# Reshaping a minibinder for the CS domain of mouse NudC domain-containing protein 2

The binder covers a stretch of β-sheet on the CS domain of mouse NudC domain-containing protein 2. Threonines, a valine and a tryptophan form the middle of this surface, with mostly acidic residues on either side.

Target sequence: CGTPWGQWYQTLEEVFIEVQVPPGTRAQDIQCGLQSRHVALAVGGREILKGKLFDSTIADEGTWTLEDRKMVRIVLTKTKRDAANCWTSLL

Starting binder, 69 residues: MSEERRRMIEAQRYLRLIKRALREGDKERGREIAREAAREGLEDILEDIARNNGDSPELLRVVREGLRD

This is the structural model for those sequences.
Amino acid sequence: CGTPWGQWYQTLEEVFIEVQVPPGTRAQDIQCGLQSRHVALAVGGREILKGKLFDSTIADEGTWTLEDRKMVRIVLTKTKRDAANCWTSLL
Amino acid sequence: MSEERRRMIEAQRYLRLIKRALREGDKERGREIAREAAREGLEDILEDIARNNGDSPELLRVVREGLRD
């Protein structure tokens, strides 16, 4: 699924969020909050993504990475993982 | 998909599995997962992303312990 800031997609167990960030962004410039039902991402204090997730995730398993100094990749683990729980939106 | 992206994705998967092991109270399993990542050549990436993703010193400690041996 495409968005103005990048894309998101999912598997049965996981949600993936890929956010384009300015070239030259460093990991220390990133503020990323990953809670059970909320996500927030800011770069240099500029909020790019913030909101309540479609459904809950396991907060202690959420991770983020910075790829090639141009993309942040967030991976979240769904609490509900059967086929009936496909997310129809990110937020 | 570039090789760098593949390595980053795989390292992120290893980190998530380590976090799951710690949530389950299994520090030894966390260390084992870190050793698996090192065998795949991901040790520097794994340590770096663990540093960025850890609000807890426990995560980074377990990763470093597994990477050490």

The binder's first helix makes most of the contacts, while its third meets target Thr63, Trp64 and Thr65. Every structure and effect described here is computationally predicted, not measured. Each candidate introduces swaps into the current lead, the best binder so far.

## 1. Met8→Leu/Lys19→Leu/Ile49→Val

If Met8→Leu/Lys19→Leu/Ile49→Val were made, binding would probably be compromised. Leu8 loses methionine's contact with target Thr65, though Val49 still reaches it. Leu19 cannot reproduce lysine's hydrogen bond to the backbone of target Gly62. No single swap can be blamed, and the starting design remains the current lead.

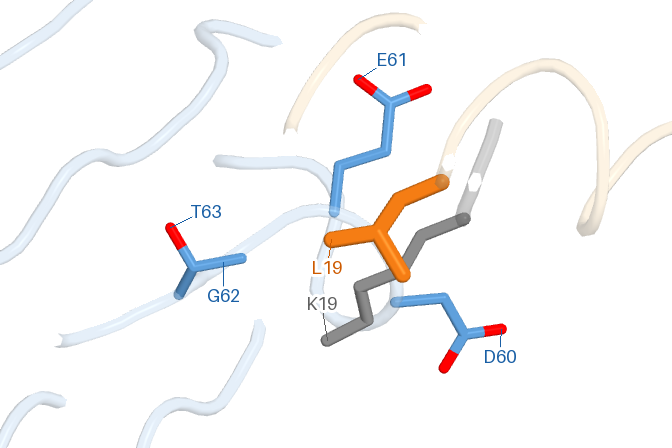
Lys19→Leu, with the old side chain gray, the new one orange, and target Asp60, Glu61, Gly62 and Thr63 blue. Throughout, dashed lines are the polar contacts of just the one model drawn; some don't hold up in repeat predictions, and the text doesn't count them.

## 2. Arg16→Lys/Arg23→Asn/Asn53→Gln

The modeled complex suggests that Arg16→Lys/Arg23→Asn/Asn53→Gln leaves binding about the same. Lys16 preserves the salt bridge to target Glu14, and Gln53 the hydrogen bond to the backbone of target Trp64. Asn23 gives up a salt bridge to target Glu61. The current lead stays.

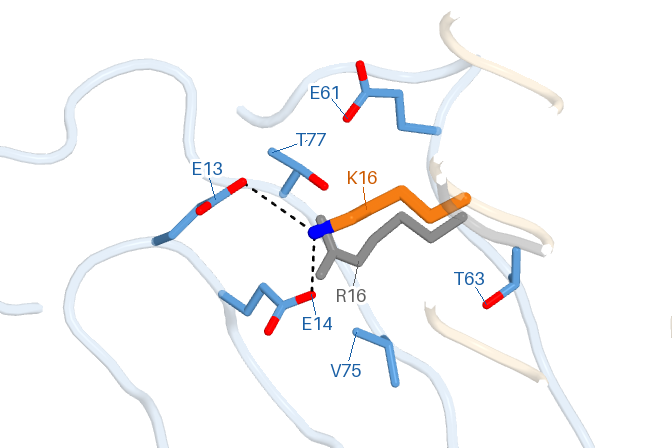
Arg16→Lys near target Glu13, Glu14 and Glu61.

## 3. Arg16→Thr/Ile49→Thr

Arg16→Thr/Ile49→Thr likely leaves complex formation unaffected and is not kept. Both threonines only graze the target. Binder Arg13 takes over the salt bridge to target Glu14, which may compensate for losing Arg16.

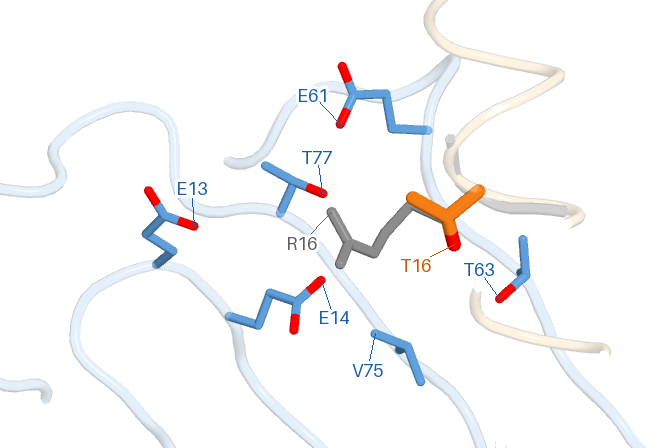
Arg16→Thr with target Glu14, Glu61, Thr63 and Thr77.

## 4. Ile9→Arg/Gln12→Asp/Gly54→Arg

With Ile9→Arg/Gln12→Asp/Gly54→Arg, binding is expected to improve, and this candidate becomes the current lead. Arg9 still lies against target Arg73, despite their shared charge, and adds salt bridges to target Glu18 and Glu67, while binder Arg5 releases Glu18. Asp12 keeps a hydrogen bond to target Thr63 but loses most of glutamine's network, and Arg54 finds no lasting partner. The new salt bridges are a plausible, though unisolated, cause.

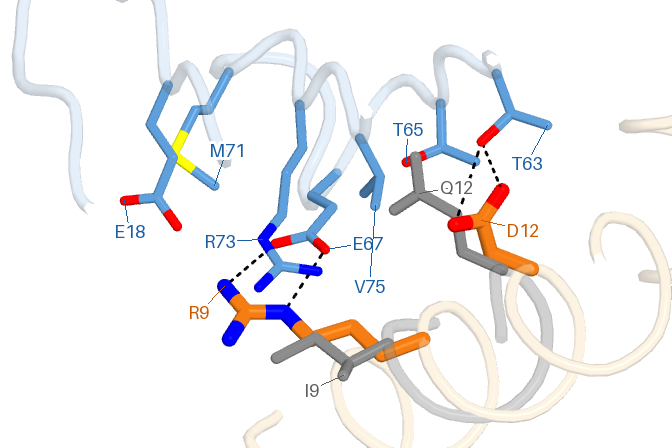
Gln12→Asp and Ile9→Arg among target Glu18, Thr63, Thr65, Glu67 and Arg73.

## 5. Met1→Glu/Asn52→Trp/Asn53→Lys

Modeling suggests that Met1→Glu/Asn52→Trp/Asn53→Lys hardly alters binding, so the current lead stays. Trp52 reaches beyond target Trp64 to Ala27, Thr65 and Leu66, Lys53 retains asparagine's contacts, and position 1 remains unengaged. Touching more of the target does not guarantee a better design.

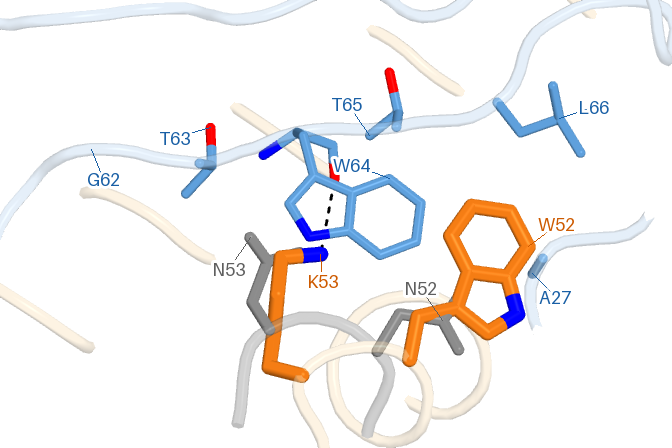
Asn52→Trp and Asn53→Lys beside target Ala27, Thr63, Trp64 and Leu66.

## 6. Asp12→Ser

Asp12→Ser likely has little effect on complex formation and is not adopted. Serine keeps the hydrogen bond to target Thr63 but no longer rests on Thr65. This lone swap suggests that position 12 does not need a negative charge.

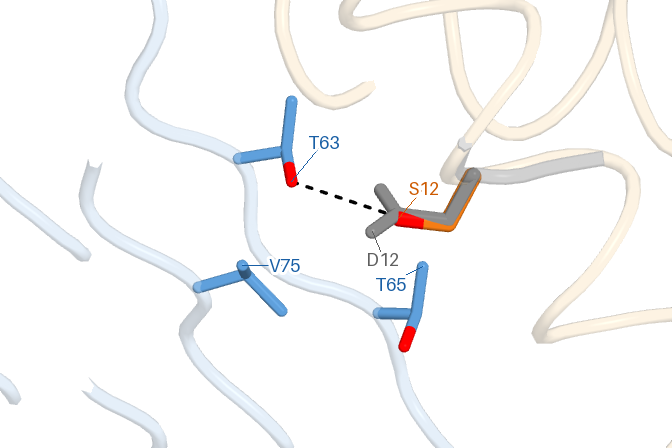
Asp12→Ser with target Thr63, Thr65 and Val75.

## 7. Arg5→Thr/Lys19→His/Asn53→Met

Were Arg5→Thr/Lys19→His/Asn53→Met made, predicted binding would suffer badly. In the current lead, which stays, Arg5 pairs with target Asp68, while Lys19 and Asn53 hydrogen-bond to the target backbone at Gly62 and Trp64. The candidate cannot be placed reliably, so it is unclear which change matters.

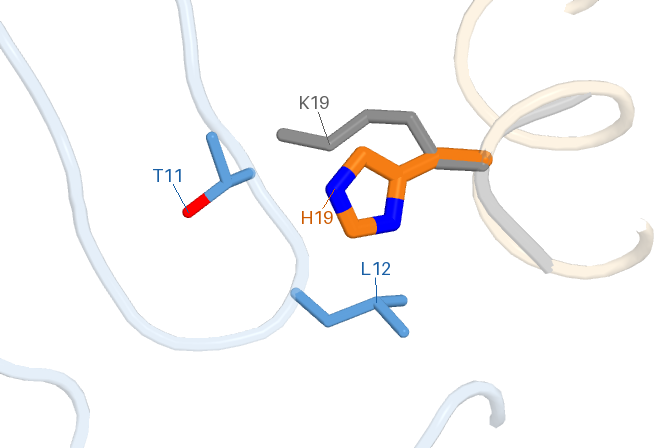
Lys19→His near target Thr11 and Leu12, with the old binder overlaid on the new pose.

## 8. Asp12→Gln/Asp55→Ala

In the modeled complex, Asp12→Gln/Asp55→Ala leaves binding much as it is. Gln12 regains hydrogen bonds to the target backbone at Thr63 and Arg73, and Ala55 drops a glancing contact with target Asp60. This hints that Asp12 is not the main source of candidate 4's gain. Neither swap is kept.

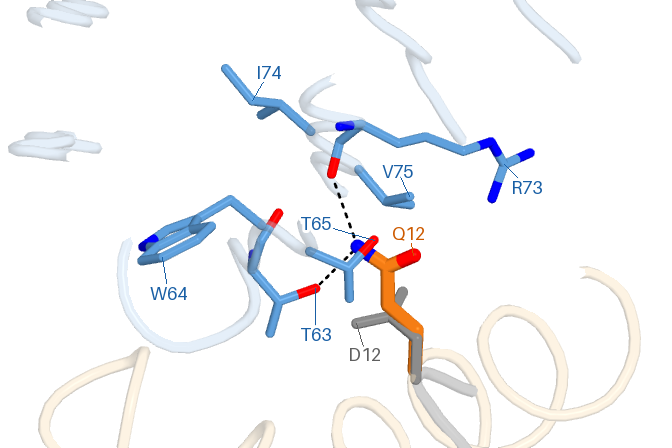
Asp12→Gln among target Thr63, Thr65, Arg73 and Val75.

## 9. Asp12→Leu/Arg20→Asn/Arg23→Tyr

Asp12→Leu/Arg20→Asn/Arg23→Tyr likely disfavors complex formation strongly and is dropped. Leucine cannot make aspartate's hydrogen bond to target Thr63, and both arginines that pair with target Glu61 are gone. These losses may add up, but there is no trustworthy pose to confirm it.

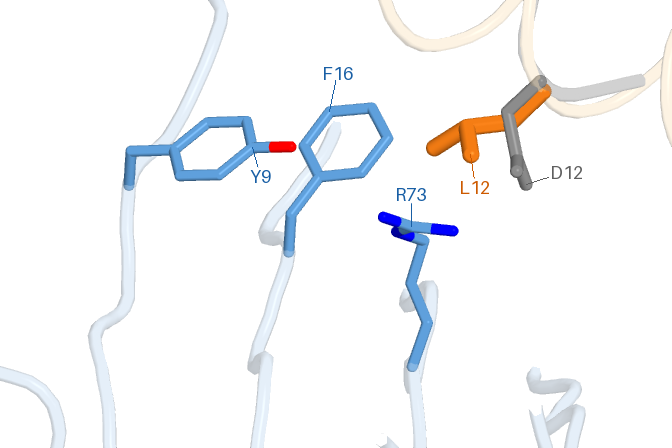
Asp12→Leu near target Tyr9, Phe16 and Arg73, with the old binder overlaid on the new pose.

## 10. Met8→Thr/Glu28→Ala/Ile33→Val

If Met8→Thr/Glu28→Ala/Ile33→Val were introduced, binding would be expected to improve, so all three carry forward. Thr8 touches target Thr65 as methionine does, and positions 28 and 33, in the second helix, stay off the interface. Binder Arg16 gains hydrogen bonds to target Thr77 and the backbone of Glu61 and Val75, so the benefit may be indirect.

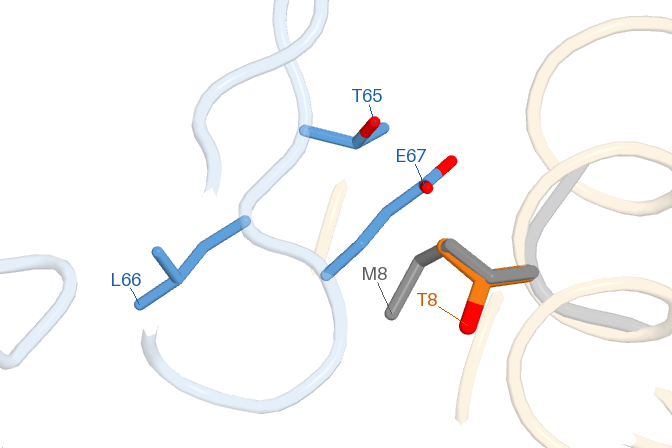
Met8→Thr beside target Thr65, Leu66 and Glu67.

## 11. Arg23→Lys/Asn53→Gln

The model suggests that Arg23→Lys/Asn53→Gln does not appreciably change binding. Lys23 maintains the salt bridge to target Glu61, and Gln53 still hydrogen-bonds to the backbone of target Trp64. Similar chemistry appears to do the same job, and the current lead stands.

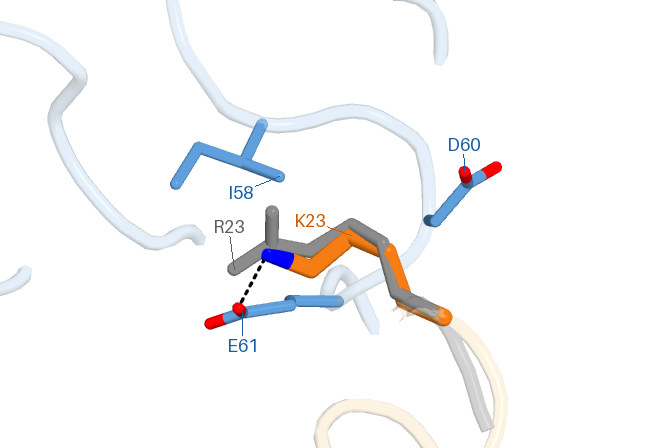
Arg23→Lys with target Ile58, Asp60 and Glu61.

## 12. Arg9→Trp/Asp55→Lys

Arg9→Trp/Asp55→Lys likely makes little difference to complex formation and is not retained. Trp9 trades salt bridges to target Glu18 and Glu67 for a hydrogen bond to Glu67. Possibly in compensation, binder Arg5 switches from target Asp68 to Glu18, and Lys55 bonds to the backbone of target Leu34.

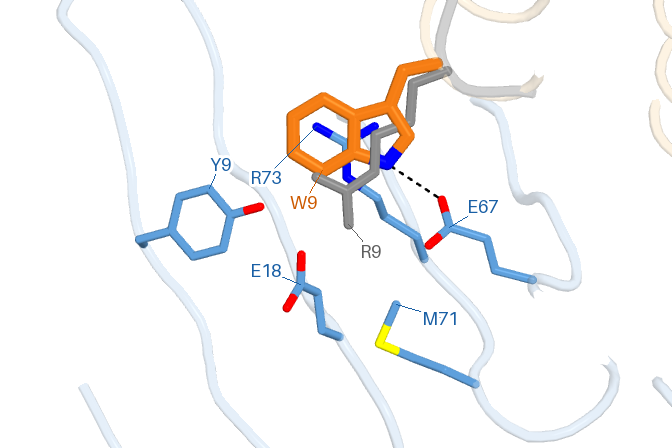
Arg9→Trp among target Glu18, Glu67 and Arg73.

## 13. Glu24→Arg/Glu36→Met

With Glu24→Arg/Glu36→Met, predicted binding would be essentially untouched. Neither position holds onto the target before or after. Binder Ser2 picks up a hydrogen bond to target Asp68 without evident benefit, and the current lead stays.

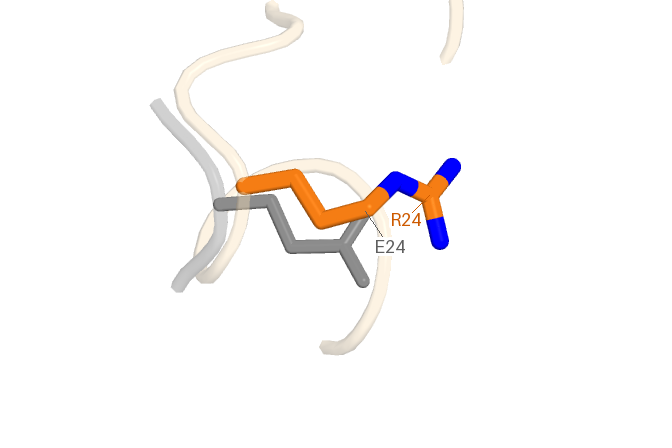
Glu24→Arg, with no target residue near enough to draw.

## 14. Lys19→Leu/Glu24→Leu

The modeled complex suggests that Lys19→Leu/Glu24→Leu tightens binding slightly, making this the current lead. Leu19 keeps contact with target Glu61 but leaves Asp60 and Thr63, and Leu24 has no steady partner. Binder Arg54 now hydrogen-bonds to the target backbone at Asp60 and Gly62, which may explain the small gain. Leu19 also appears in the unfavorable candidate 1, with different accompanying swaps and no Arg54.

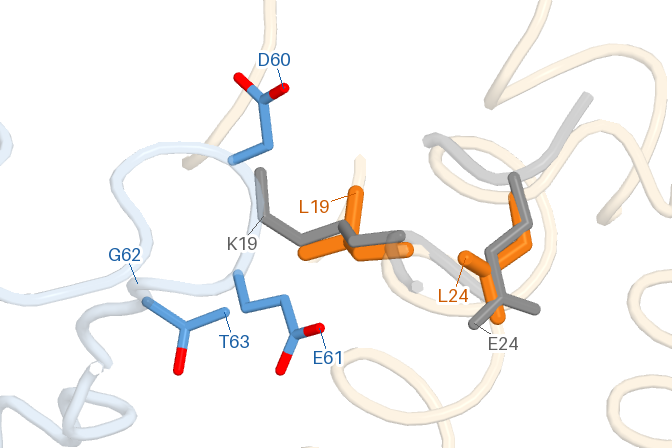
Lys19→Leu and Glu24→Leu, shown with target Asp60, Glu61, Gly62 and Thr63.

## 15. Arg9→Asp/Asp12→Thr/Arg54→Asn

Arg9→Asp/Asp12→Thr/Arg54→Asn likely hinders complex formation severely and is discarded. Asp9 pairs with target Arg73 but forfeits arginine's salt bridges and puts negative charge beside target Glu67. Thr12 loses the hydrogen bond to target Thr63, and Asn54 lets go of the target backbone. Any of these could contribute.

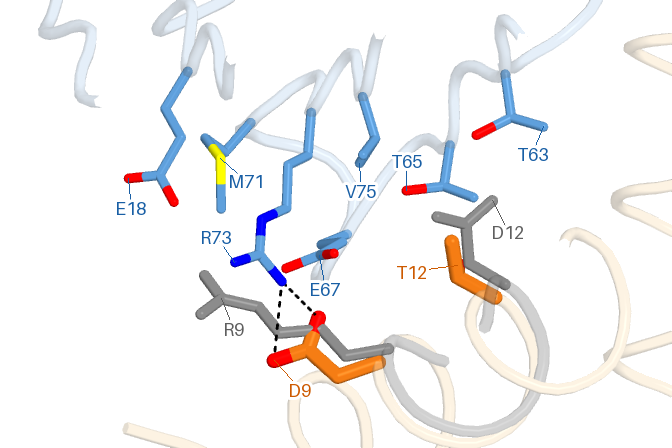
Arg9→Asp and Asp12→Thr among target Glu18, Thr63, Glu67 and Arg73.

## 16. Thr8→Ser/Asp12→Ile/Arg16→Phe

If Thr8→Ser/Asp12→Ile/Arg16→Phe were made, predicted binding would fall sharply, so the current lead stands. Ile12 and Phe16 cannot supply the hydrogen bond to target Thr63 or the salt bridge to target Glu14, and Ser8 offers target Thr65 less surface. The new placement is too uncertain to show the cause.

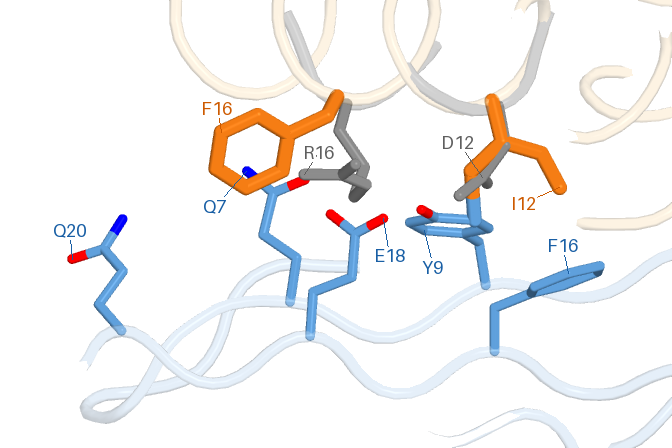
Arg16→Phe and Asp12→Ile near target Tyr9, Phe16 and Glu18, with the old binder overlaid on the new pose.

## 17. Arg9→Ser/Asp12→Met/Arg20→His

Modeling indicates that Arg9→Ser/Asp12→Met/Arg20→His loosens binding greatly, and none of the swaps is kept. Met12 spreads over target Thr63, Trp64, Thr65 and Val75 but makes no hydrogen bond. Ser9 and His20 hydrogen-bond to target Arg73 and Glu61, respectively, while the arginines' salt bridges disappear. Extra packing apparently fails to offset the lost polar pairings.

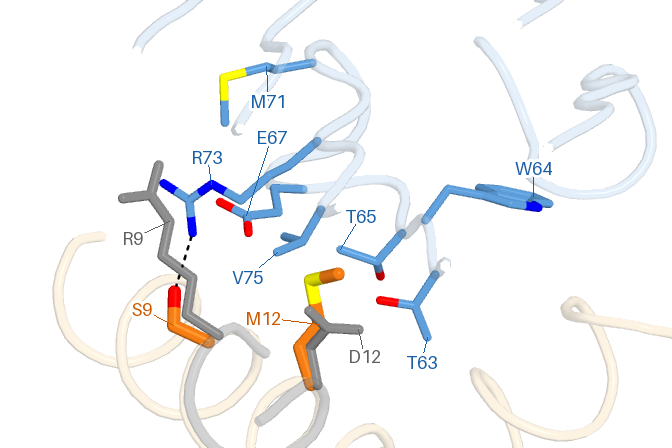
Asp12→Met and Arg9→Ser with target Thr63, Thr65, Arg73 and Val75.

## 18. Arg23→Tyr/Asn53→Asp

Arg23→Tyr/Asn53→Asp likely works strongly against complex formation and is set aside. Tyrosine cannot form arginine's salt bridge to target Glu61, and aspartate lacks the amide that hydrogen-bonds to the backbone of target Trp64. Both make the binder more negative against an acidic surface, a tentative explanation because no dependable pose emerges.

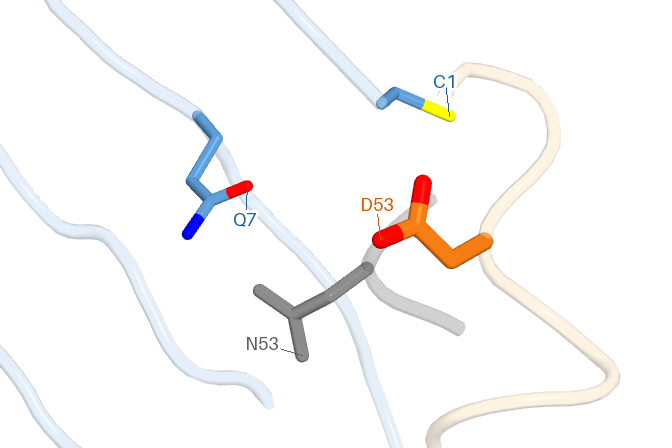
Asn53→Asp near target Cys1 and Gln7, with the old binder overlaid on the new pose.

## 19. Leu67→Ile

With Leu67→Ile, binding is expected to improve, and the swap is kept. Binder position 67, in the fourth helix, has no persistent target contact with either side chain. The contacts do not explain this gain.

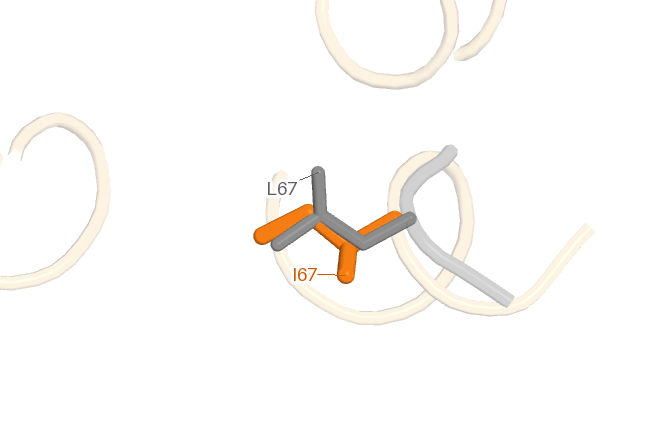
Leu67→Ile, with no target residue near enough to draw.

## The resulting design

Candidate 19 is the best overall and is predicted to bind far better than the start. It carries Met8→Thr/Ile9→Arg/Gln12→Asp/Lys19→Leu/Glu24→Leu/Glu28→Ala/Ile33→Val/Gly54→Arg/Leu67→Ile.

Final sequence: MSEERRRTREADRYLRLILRALRLGDKARGREVAREAAREGLEDILEDIARNNRDSPELLRVVREGIRD

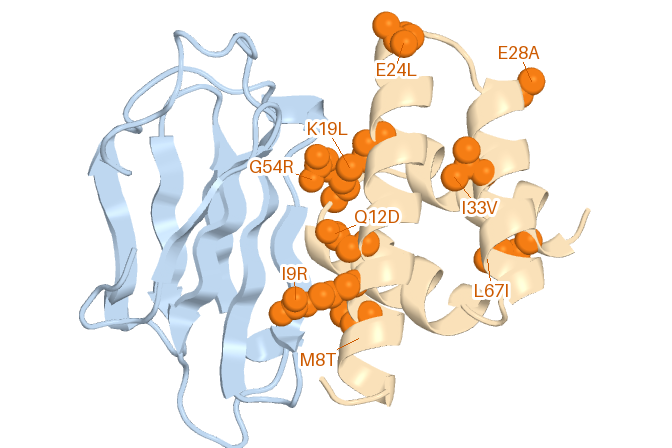
The final complex, with the target pale blue, the binder pale orange and the swapped side chains as orange spheres.

## What this target wants from a binder

The predictions favor positive side chains along the binder's first helix, facing the target's acidic residues. In the confidently modeled final interface, Arg5 pairs with target Glu67 and Asp68, Arg9 with target Glu18 and Glu67, Arg16 with target Glu14, and Arg20 and Arg23 with target Glu61. Some replacements at 9, 16 and 23 are tolerated, often where lysine or a neighboring arginine supplies the charge.

Over target Thr63 and Thr65, the favored design places Thr8, Leu15 and Ile49 around a hydrogen-bonding residue at 12, where Asp, Ser and Gln perform similarly. Binder position 53 suits a side chain able to donate a hydrogen bond (Asn, Gln or Lys) beside the backbone of target Trp64. Arg54, in the presence of Leu19, adds further bonds to the target backbone.

The predictions argue against removing several polar anchors at once or adding negative charge at binder positions 9 or 53. Tyr at 23, and Leu, Ile, Met or Thr at 12, appear only in large losses, although always alongside other swaps. Positions away from the interface also deserve testing, as the predicted gain from binder Ile67 shows.